Scientist: The site on this DUF2381 family protein from Myxococcus is largely a face of β-strands, where aromatic and aliphatic side chains lie among polar and charged ones. How can a helical minibinder of 94 residues cover the greasy parts without stranding polar groups away from water?

The target is MYIAGALDVRGLVTRPLGPIVAPATPVLSTSTSAYAHRTSSRVAVVLQLASAGGHSPWTPREATLITATGRHVRKLLVWQSRPLESKDTDVMLVLEIEATPKELRGRYILELREDTTSPPLHLGPVSFPEL

The starting binder is HLSNKQLINQFKSLLYFIFRRDYSKEPKKVLKAGRKAEKKSKDAVKVARAIYRAAAKQLRKLLKKGKISKKDFRERMKALRKYYRKTLKKLRAN

Predicted complex (target, then binder):
């Protein structure tokens, strides 16, 4: 039984992120939206992915928060509701990791990869609300 | 101010905190119910209700299967109701 941490929603703070997909980003349309969340033990970014078209079904396997200079800060756990197909506008992607309230308080770029050989997508800025 | 679509998406985004990643099948089922409701109706209140009812059903199934305790179930249901009521309030104010 995992009672500790089972109710991460207590004290949850949420805020919408502004536009996180730059024009001409591959795969993702600028209409992709995102929300940042924080609890006392966790942060998350939840995206509603919208396709820009012209790609194979897309599922990122890796997600990393990086600084503006490209330094890797934290690797996030990835969950996606279904592969993003070229006609899709509402596929949910959840990126999350354990974090104390003192951690992950900066502004980050979100790096997404399908695999180690694929070029990454960079989204952002991402920041997490404080409790 | 969030649009009705953004409010629904915000409510959906909380499913992973209610179920956590260890119960990843349950939020997928809830999201499927939400998509069905969205195809059937443009009424955001009806869509939010469908999502709430599906999430509550999945929590009751987890309790029945012994996957969560009665205490855990009550706490998750309390959170689900709290965020459902907040979502409804904002939808009705739009």
């Amino acid at each position: 039984m995992y009672i500790a941490g089972a109710l991460d929603v207590r004290g949850l703070v949420t805020r919408p992120l502004g536009p996180i997909v730059a024009p001409a980003t591959p795969v993702l349309s600028t209409s992709t939206s995102a929300y940042a969340h924080r609890t006392s033990s966790r942060v998350a970014v939840v995206l509603q992915l919208a396709s820009a078209g012209g790609h194979s079904p897309w599922t990122p396997r890796e997600a990393t928060l990086i600084t503006a200079t490209g330094r890797h800060v934290r690797k996030l756990l990835v969950w996606q509701s279904r592969p993003l197909e070229s006609k899709d506008t509402d596929v949910m992607l959840v990126l999350e990791i354990e974090a104390t309230p003192k951690e992950l308080r900066g502004r980050y770029i979100l790096e997404l990869r399908e695999d180690t050989t694929s070029p990454p997508l960079h989204l952002g800025p991402v920041s997490f609300p404080e409790l | 101010h969030l649009s009705n679509k953004q409010l629904i998406n915000q409510f959906k985004s909380l499913l992973y905190f209610i179920f956590r990643r260890d119960y990843s099948k349950e939020p997928k089922k809830v999201l499927k119910a939400g998509r069905k409701a969205e195809k059937k109706s443009k009424d955001a209140v009806k869509v939010a209700r469908a999502i709430y009812r599906a999430a509550a059903k999945q929590l009751r199934k987890l309790l029945k299967k012994g996957k969560i305790s009665k205490k855990d179930f009550r706490e998750r249901m309390k959170a689900l109701r709290k965020y459902y009521r907040k979502t409804l309030k904002k939808l009705r104010a739009n």

Colleague: The binder lays helices 1 and 2 across that face, with helix 4 beside a target loop. All the structures and effects here come from computation, and none is confirmed by experiment. We compare each mutant with the baseline, the best design up to that point.

Scientist: What does L14Q/F19L do, in the binder's helix 1?

Colleague: Predicted binding is improved, and this becomes the baseline. Glutamine at 14 rests against target L12, as leucine does, while neither residue at 19 keeps a steady contact. Nearby, binder F17 reaches target V46 and binder R20 forms a salt bridge with target E96. The helix may sit better, but this pair alone cannot show which substitution is responsible.

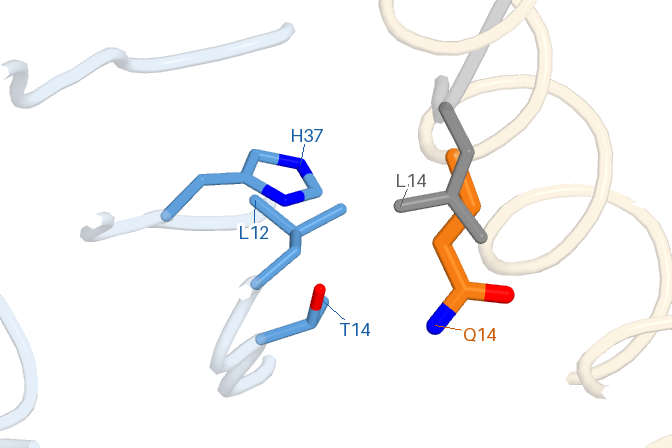
L14Q beside target L12, T14 and H37, with the old side chain gray, the new one orange and target residues blue. Here and below, any dashes link polar atoms that lie close in one sampled model; a bond that most other predictions lack is treated as absent in the text.

Scientist: And Q14H at that same position?

Colleague: Predicted binding is essentially unchanged, so glutamine stays. Histidine trades packing on target L12 for a hydrogen bond to target T14. Binder L2, N9 and Q10 lose some packing, while binder Y16 gains some on target E96. The gains and losses may cancel.

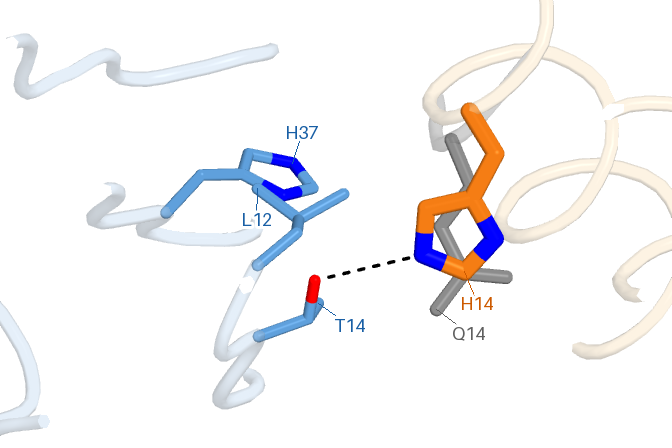
Q14H with target L12, T14 and H37.

Scientist: What about R76E, in helix 4?

Colleague: Predicted affinity decreases sharply. The arginine only grazes target I3, and glutamate has no lasting contact. Yet the binder shifts, and its N9, F17 and R20 lose packing on target Q48, V46 and E96. Reversing the charge may disturb its placement, but so faint an original contact does not explain so large an effect.

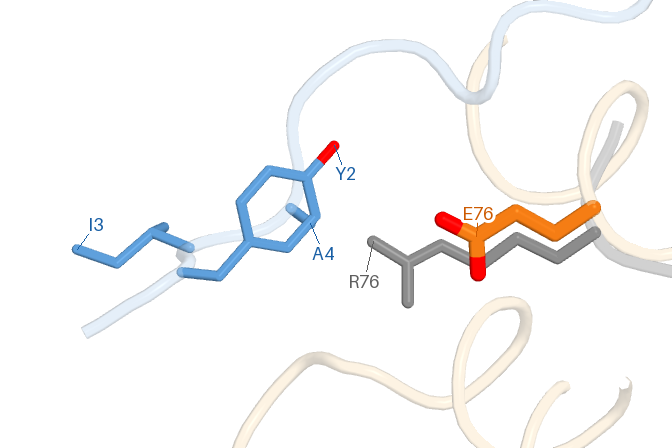
R76E near target Y2, I3 and A4.

Scientist: Back in helix 1, how does Q10H/K12V fare?

Colleague: Predicted binding is greatly reduced. Histidine at 10 keeps glutamine's packing partners, target T14 and Y35. Lysine at 12 brushes target Q48 and M92, and valine only M92. Despite a new hydrogen bond to target Q48, binder N9 loses its packing there and on Y35, and binder F17 leaves target V46. A rigid ring at 10 could fit poorly, or valine, a weak helix former, could unsettle the helix. The two are not separated.

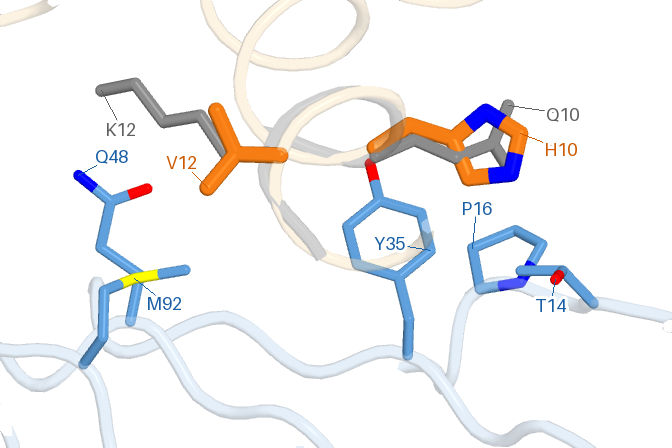
Q10H and K12V with target T14, P16, Y35, Q48 and M92.

Scientist: Does R21F, in the loop after helix 1, make a difference?

Colleague: It leaves predicted binding about the same. Neither side chain holds a steady target contact in this comparison, so the aromatic ring apparently has nothing to cover. Arginine stays.

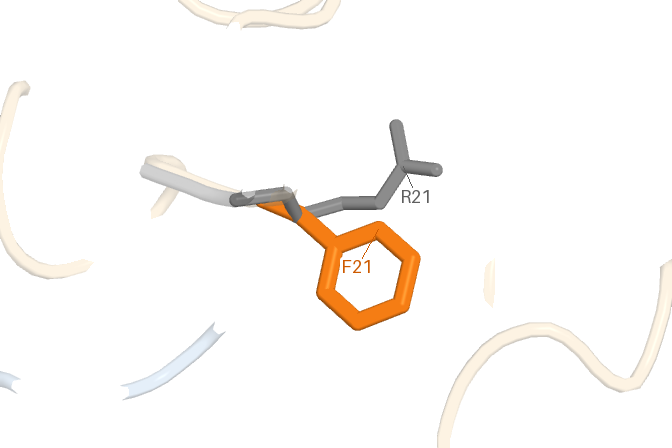
R21F, with no target residue close enough to be drawn.

Scientist: Suppose we take F17W/K82E, in helices 1 and 4?

Colleague: Predicted affinity decreases. Binder F17 nestles among target L7, L12, H37, A44 and V46. Tryptophan gives up V46, reaches T39, R42 and V43, and hydrogen-bonds to E96. Position 82 has no steady contact with either side chain. The binder moves, losing the hydrogen bond from its Y16 to target E96 and the packing of its P27 on target W79. The bigger ring may push its neighbours out of place, although K82E could also contribute.

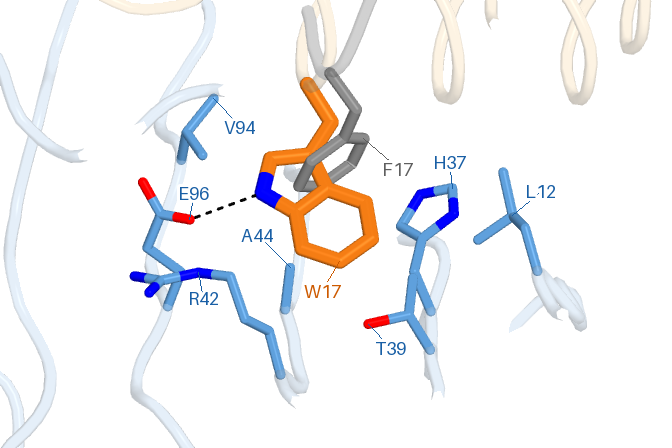
F17W among target L12, H37, T39, R42, A44, V94 and E96.

Scientist: What happens with Q10M/P27F, in helices 1 and 2?

Colleague: Predicted affinity increases substantially, and both substitutions enter the baseline. Methionine at 10 packs on target T14 and Y35 as glutamine does, but has no amide to keep hydrated. Phenylalanine at 27 retains proline's contact with target W79 and extends to M92. Removing proline may also steady helix 2. Binder R21 now hydrogen-bonds to the backbone of target V78, and binder S24 to target W79, though a few contacts elsewhere lapse. Better nonpolar coverage is a plausible reason, with the credit belonging to the pair.

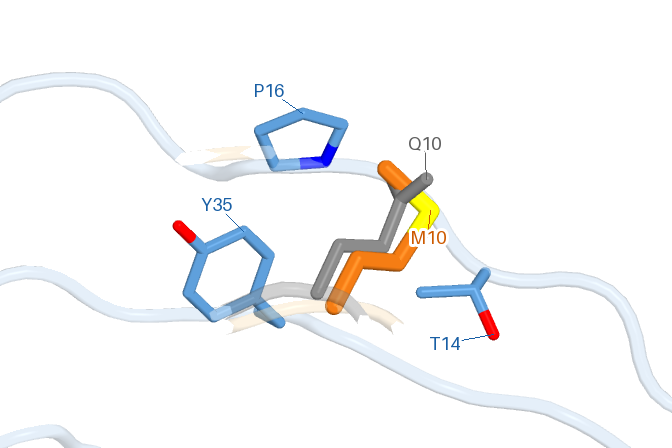
Q10M against target T14, P16 and Y35.

Scientist: And L19F, which restores the starting residue?

Colleague: Predicted binding is improved, so F19 joins the baseline. Neither residue touches the target steadily, and the contacts offer no explanation. Phenylalanine might support the binder's own fold. The result also suggests that L14Q drives the earlier gain with F19L, although the surrounding sequence now differs.

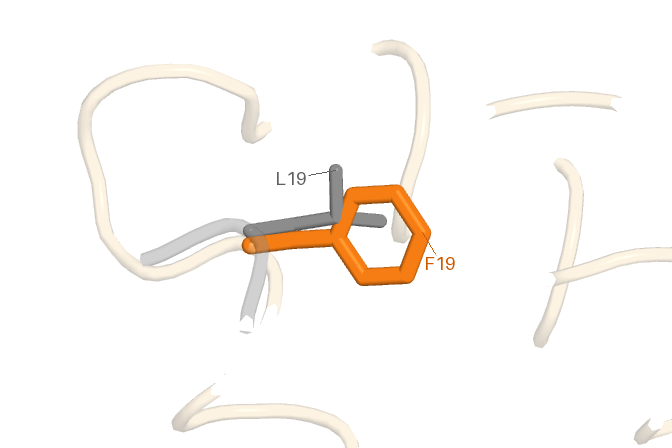
L19F, with no target residue near enough to be shown.

Scientist: What about its neighbour, with I18F?

Colleague: There is no appreciable change in predicted affinity. Isoleucine skims target L7, whereas phenylalanine packs on target V9. Binder Q14, R21 and Y83 gain contacts too, while binder R35 loses target D90. Extra contact need not mean a better fit, and isoleucine stays.

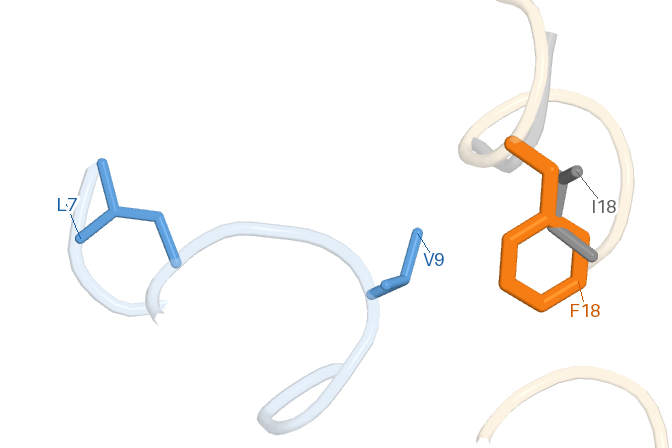
I18F beside target L7 and V9.

Scientist: What comes of R20A, just after helix 1?

Colleague: Predicted binding is practically unchanged. The arginine forms a salt bridge with target E96 but also lies against the positively charged target R42. Alanine gives up both and touches target I3. Losing an attraction together with a repulsion may come out even. The baseline keeps R20.

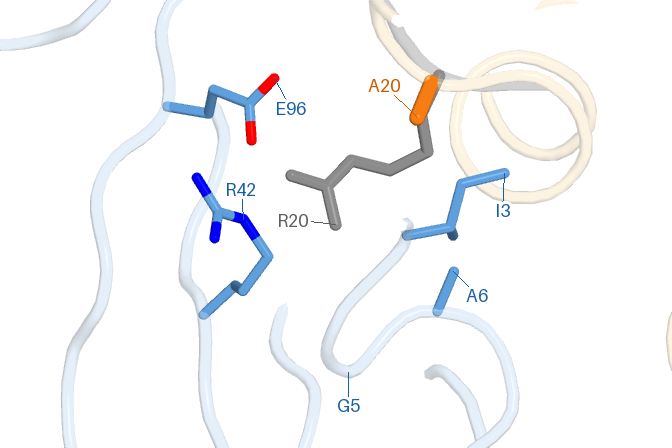
R20A with target I3, G5, A6, R42 and E96.

Scientist: How does E75T/R76Y behave in helix 4?

Colleague: Predicted affinity holds about level, and the pair is not kept. In this baseline, binder R76 hydrogen-bonds to target Y2 and packs on Y2 and L7. Tyrosine merely grazes target G5 and V9. Threonine at 75, however, packs on target A6 and hydrogen-bonds to target R10, where glutamate has no steady contact. One may compensate for the other. Arginine at 76 is replaceable in this setting, so the trouble with R76E may be its negative charge.

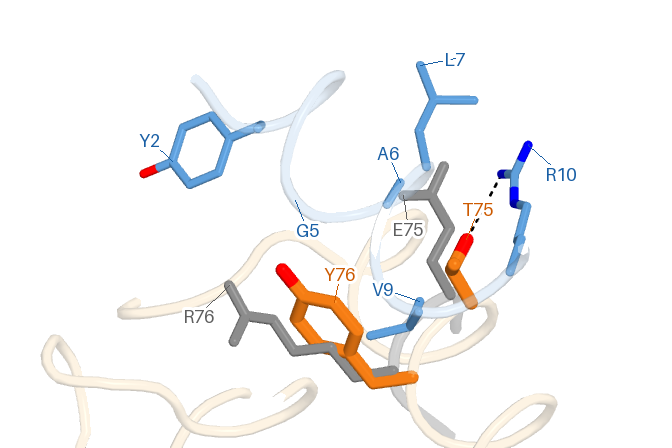
E75T and R76Y near target Y2, G5, A6, L7, V9 and R10.

Scientist: And L2Y, at the binder's N-terminus?

Colleague: Predicted binding is again about unchanged. Either side chain rests on target P16, which seems to accept an aliphatic or an aromatic partner. Meanwhile, a hydrogen bond to target Y35 passes from binder Q6 to binder N9. Leucine stays.

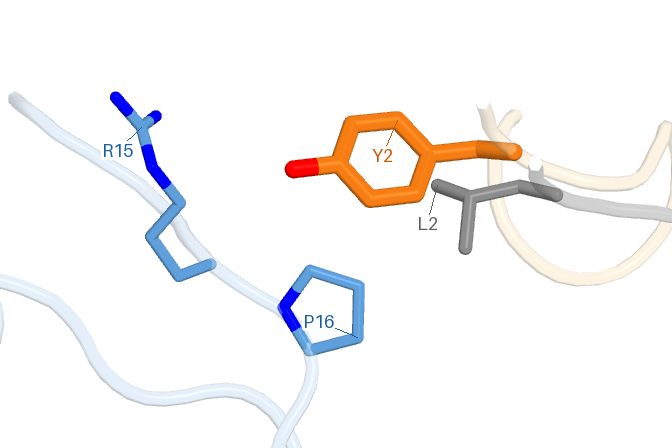
L2Y beside target R15 and P16.

Scientist: What is the effect of S13D/D72E, in helices 1 and 4?

Colleague: This mutant has reduced predicted binding. Aspartate at 13 keeps serine's hydrogen bond to target H37 and its contact with V46, and also packs against H37. Glutamate at 72 loses aspartate's contact with target Y2. Binder L2, N9 and Q14 lose packing on target P16, Y35 and L12. A charge beside a valine may be costly to shield from water, loosening helix 1, but D72E cannot be excluded.

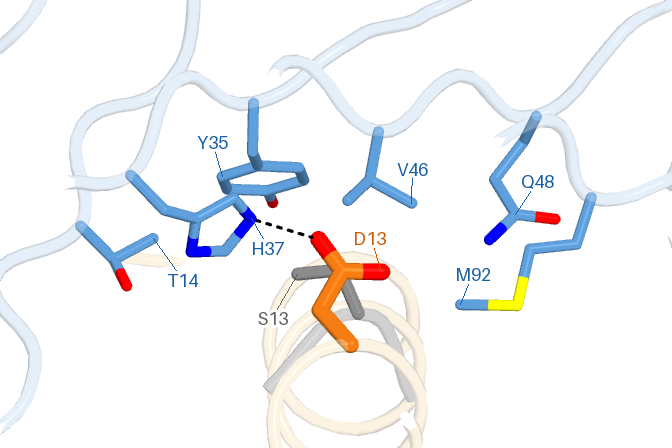
S13D among target T14, Y35, H37, V46, Q48 and M92.

Scientist: What does Q6H do, early in helix 1?

Colleague: It leaves predicted affinity much as it is. The backbone hydrogen bond between binder Q6 and target Y35 gives way to a histidine that both hydrogen-bonds to Y35 and packs on it. That tyrosine is already engaged by binder N9 and M10, so further contact may add little. Glutamine stays.

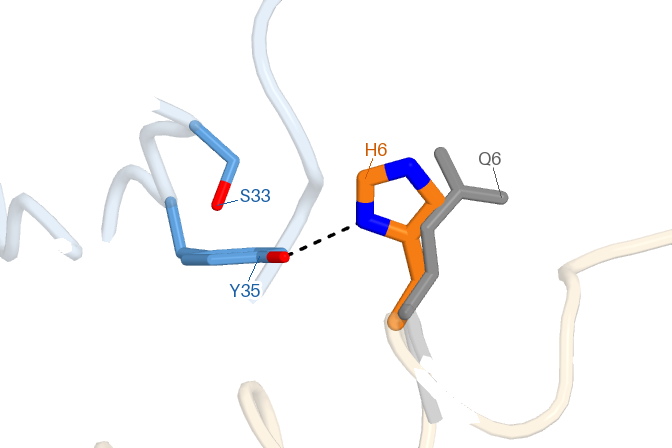
Q6H with target S33 and Y35.

Scientist: How about K12D/D72Y, involving two positions we have met before?

Colleague: Predicted binding is effectively unchanged, and neither is carried forward. Aspartate at 12, like lysine, only brushes target Q48 and M92. Tyrosine at 72 loses the contact with target Y2, and binder R35 comes away from target R82. Both positions look fairly tolerant. That points toward Q10H and S13D as the harmful members of the earlier pairs, without proving it, since their partners there are different substitutions.

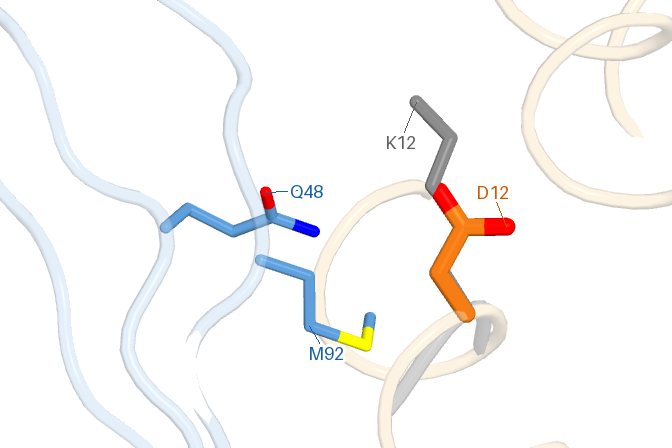
K12D near target Q48 and M92.

Scientist: What if we return to position 17 with F17E?

Colleague: Predicted affinity stays about the same. Phenylalanine here packs on target L12, H37 and A44. Glutamate loses A44, but keeps the others, hydrogen-bonds to H37 and forms a salt bridge with target R42. These polar partners may repay the lost nonpolar contact. Taken with the tryptophan mutant, this suggests that size matters more here than aromatic character. F17 stays.

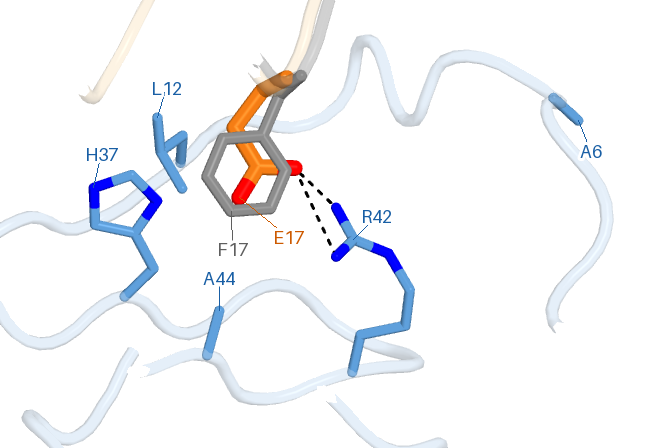
F17E with target A6, L12, H37, R42 and A44.

Scientist: And S24F, in helix 2?

Colleague: Predicted affinity decreases. Serine both packs on target W79 and hydrogen-bonds to it. Phenylalanine keeps the packing and reaches target Q80 and S81, but cannot make that bond. Binder Y16 and F27 also lose W79, and binder R21 loses its bond to the backbone of target V78. The ring probably crowds out better partners around the tryptophan, so serine stays.

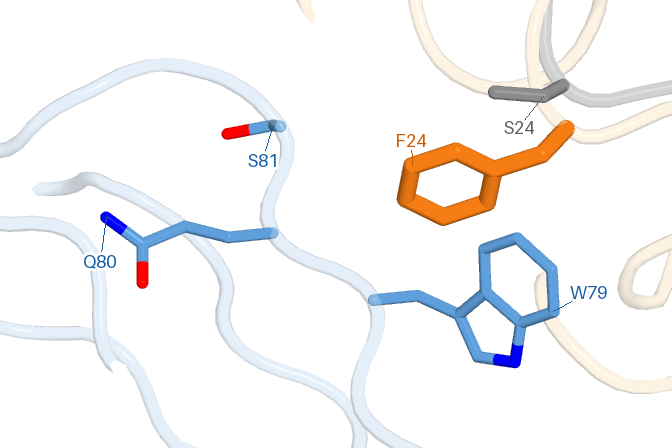
S24F against target W79, Q80 and S81.

Scientist: Further along helix 2, what does R35S do?

Colleague: Predicted binding is largely unchanged. The arginine packs on target R82 and D90, placing its positive charge near that of R82. Serine simply hydrogen-bonds to D90. Relieving the repulsion may offset the lost packing, and the substitution is not kept.

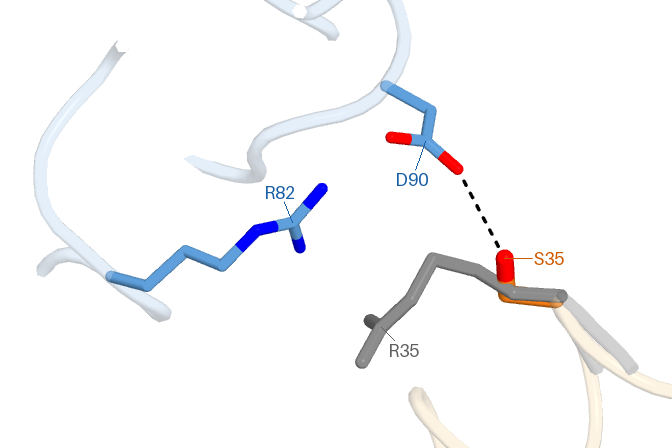
R35S with target R82 and D90.

Scientist: Which design comes out best overall?

Colleague: The one carrying Q10M/L14Q/P27F, with F19 back as it is at the start. Its predicted binding is greatly improved over the starting binder, and its modelled interface is confident.

Its sequence is HLSNKQLINMFKSQLYFIFRRDYSKEFKKVLKAGRKAEKKSKDAVKVARAIYRAAAKQLRKLLKKGKISKKDFRERMKALRKYYRKTLKKLRAN

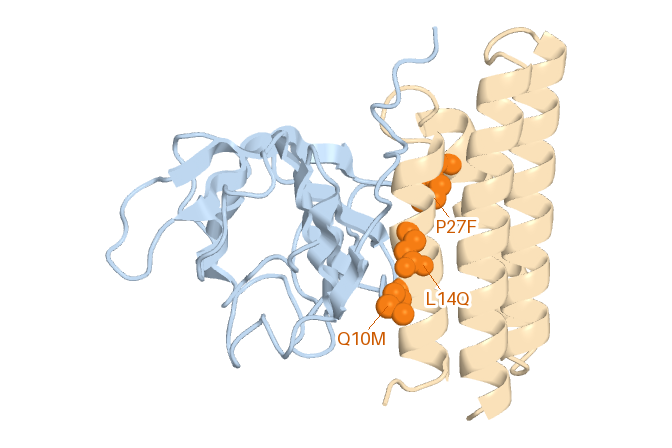
The whole final complex, with the target pale blue, the binder pale orange and the side chains that differ from the start as orange spheres.

Scientist: So what does this target want from a binder?

Colleague: The predictions favor a helix along the strands, with methionine at binder position 10 on target T14 and Y35, a small neutral serine at 13 bonding to target H37, and glutamine or histidine at 14 near target T14. Position 17 accepts phenylalanine for packing or glutamate for pairing with target R42. Around target W79, they favor binder Y16, a small hydrogen-bonding residue at 24, and phenylalanine at 27 reaching target M92, with the support for M10 and F27 coming only as a pair. Phenylalanine is also preferred to leucine at 19, away from the interface.

They disfavor a bulky ring at 24 and glutamate at 76. Histidine at 10, aspartate at 13 and tryptophan at 17 are suspect too, though each appears only alongside another substitution. Positions 2, 6, 18, 20, 21 and 35 tolerate the alternatives considered, and extra contacts there bring no clear gain in predicted affinity.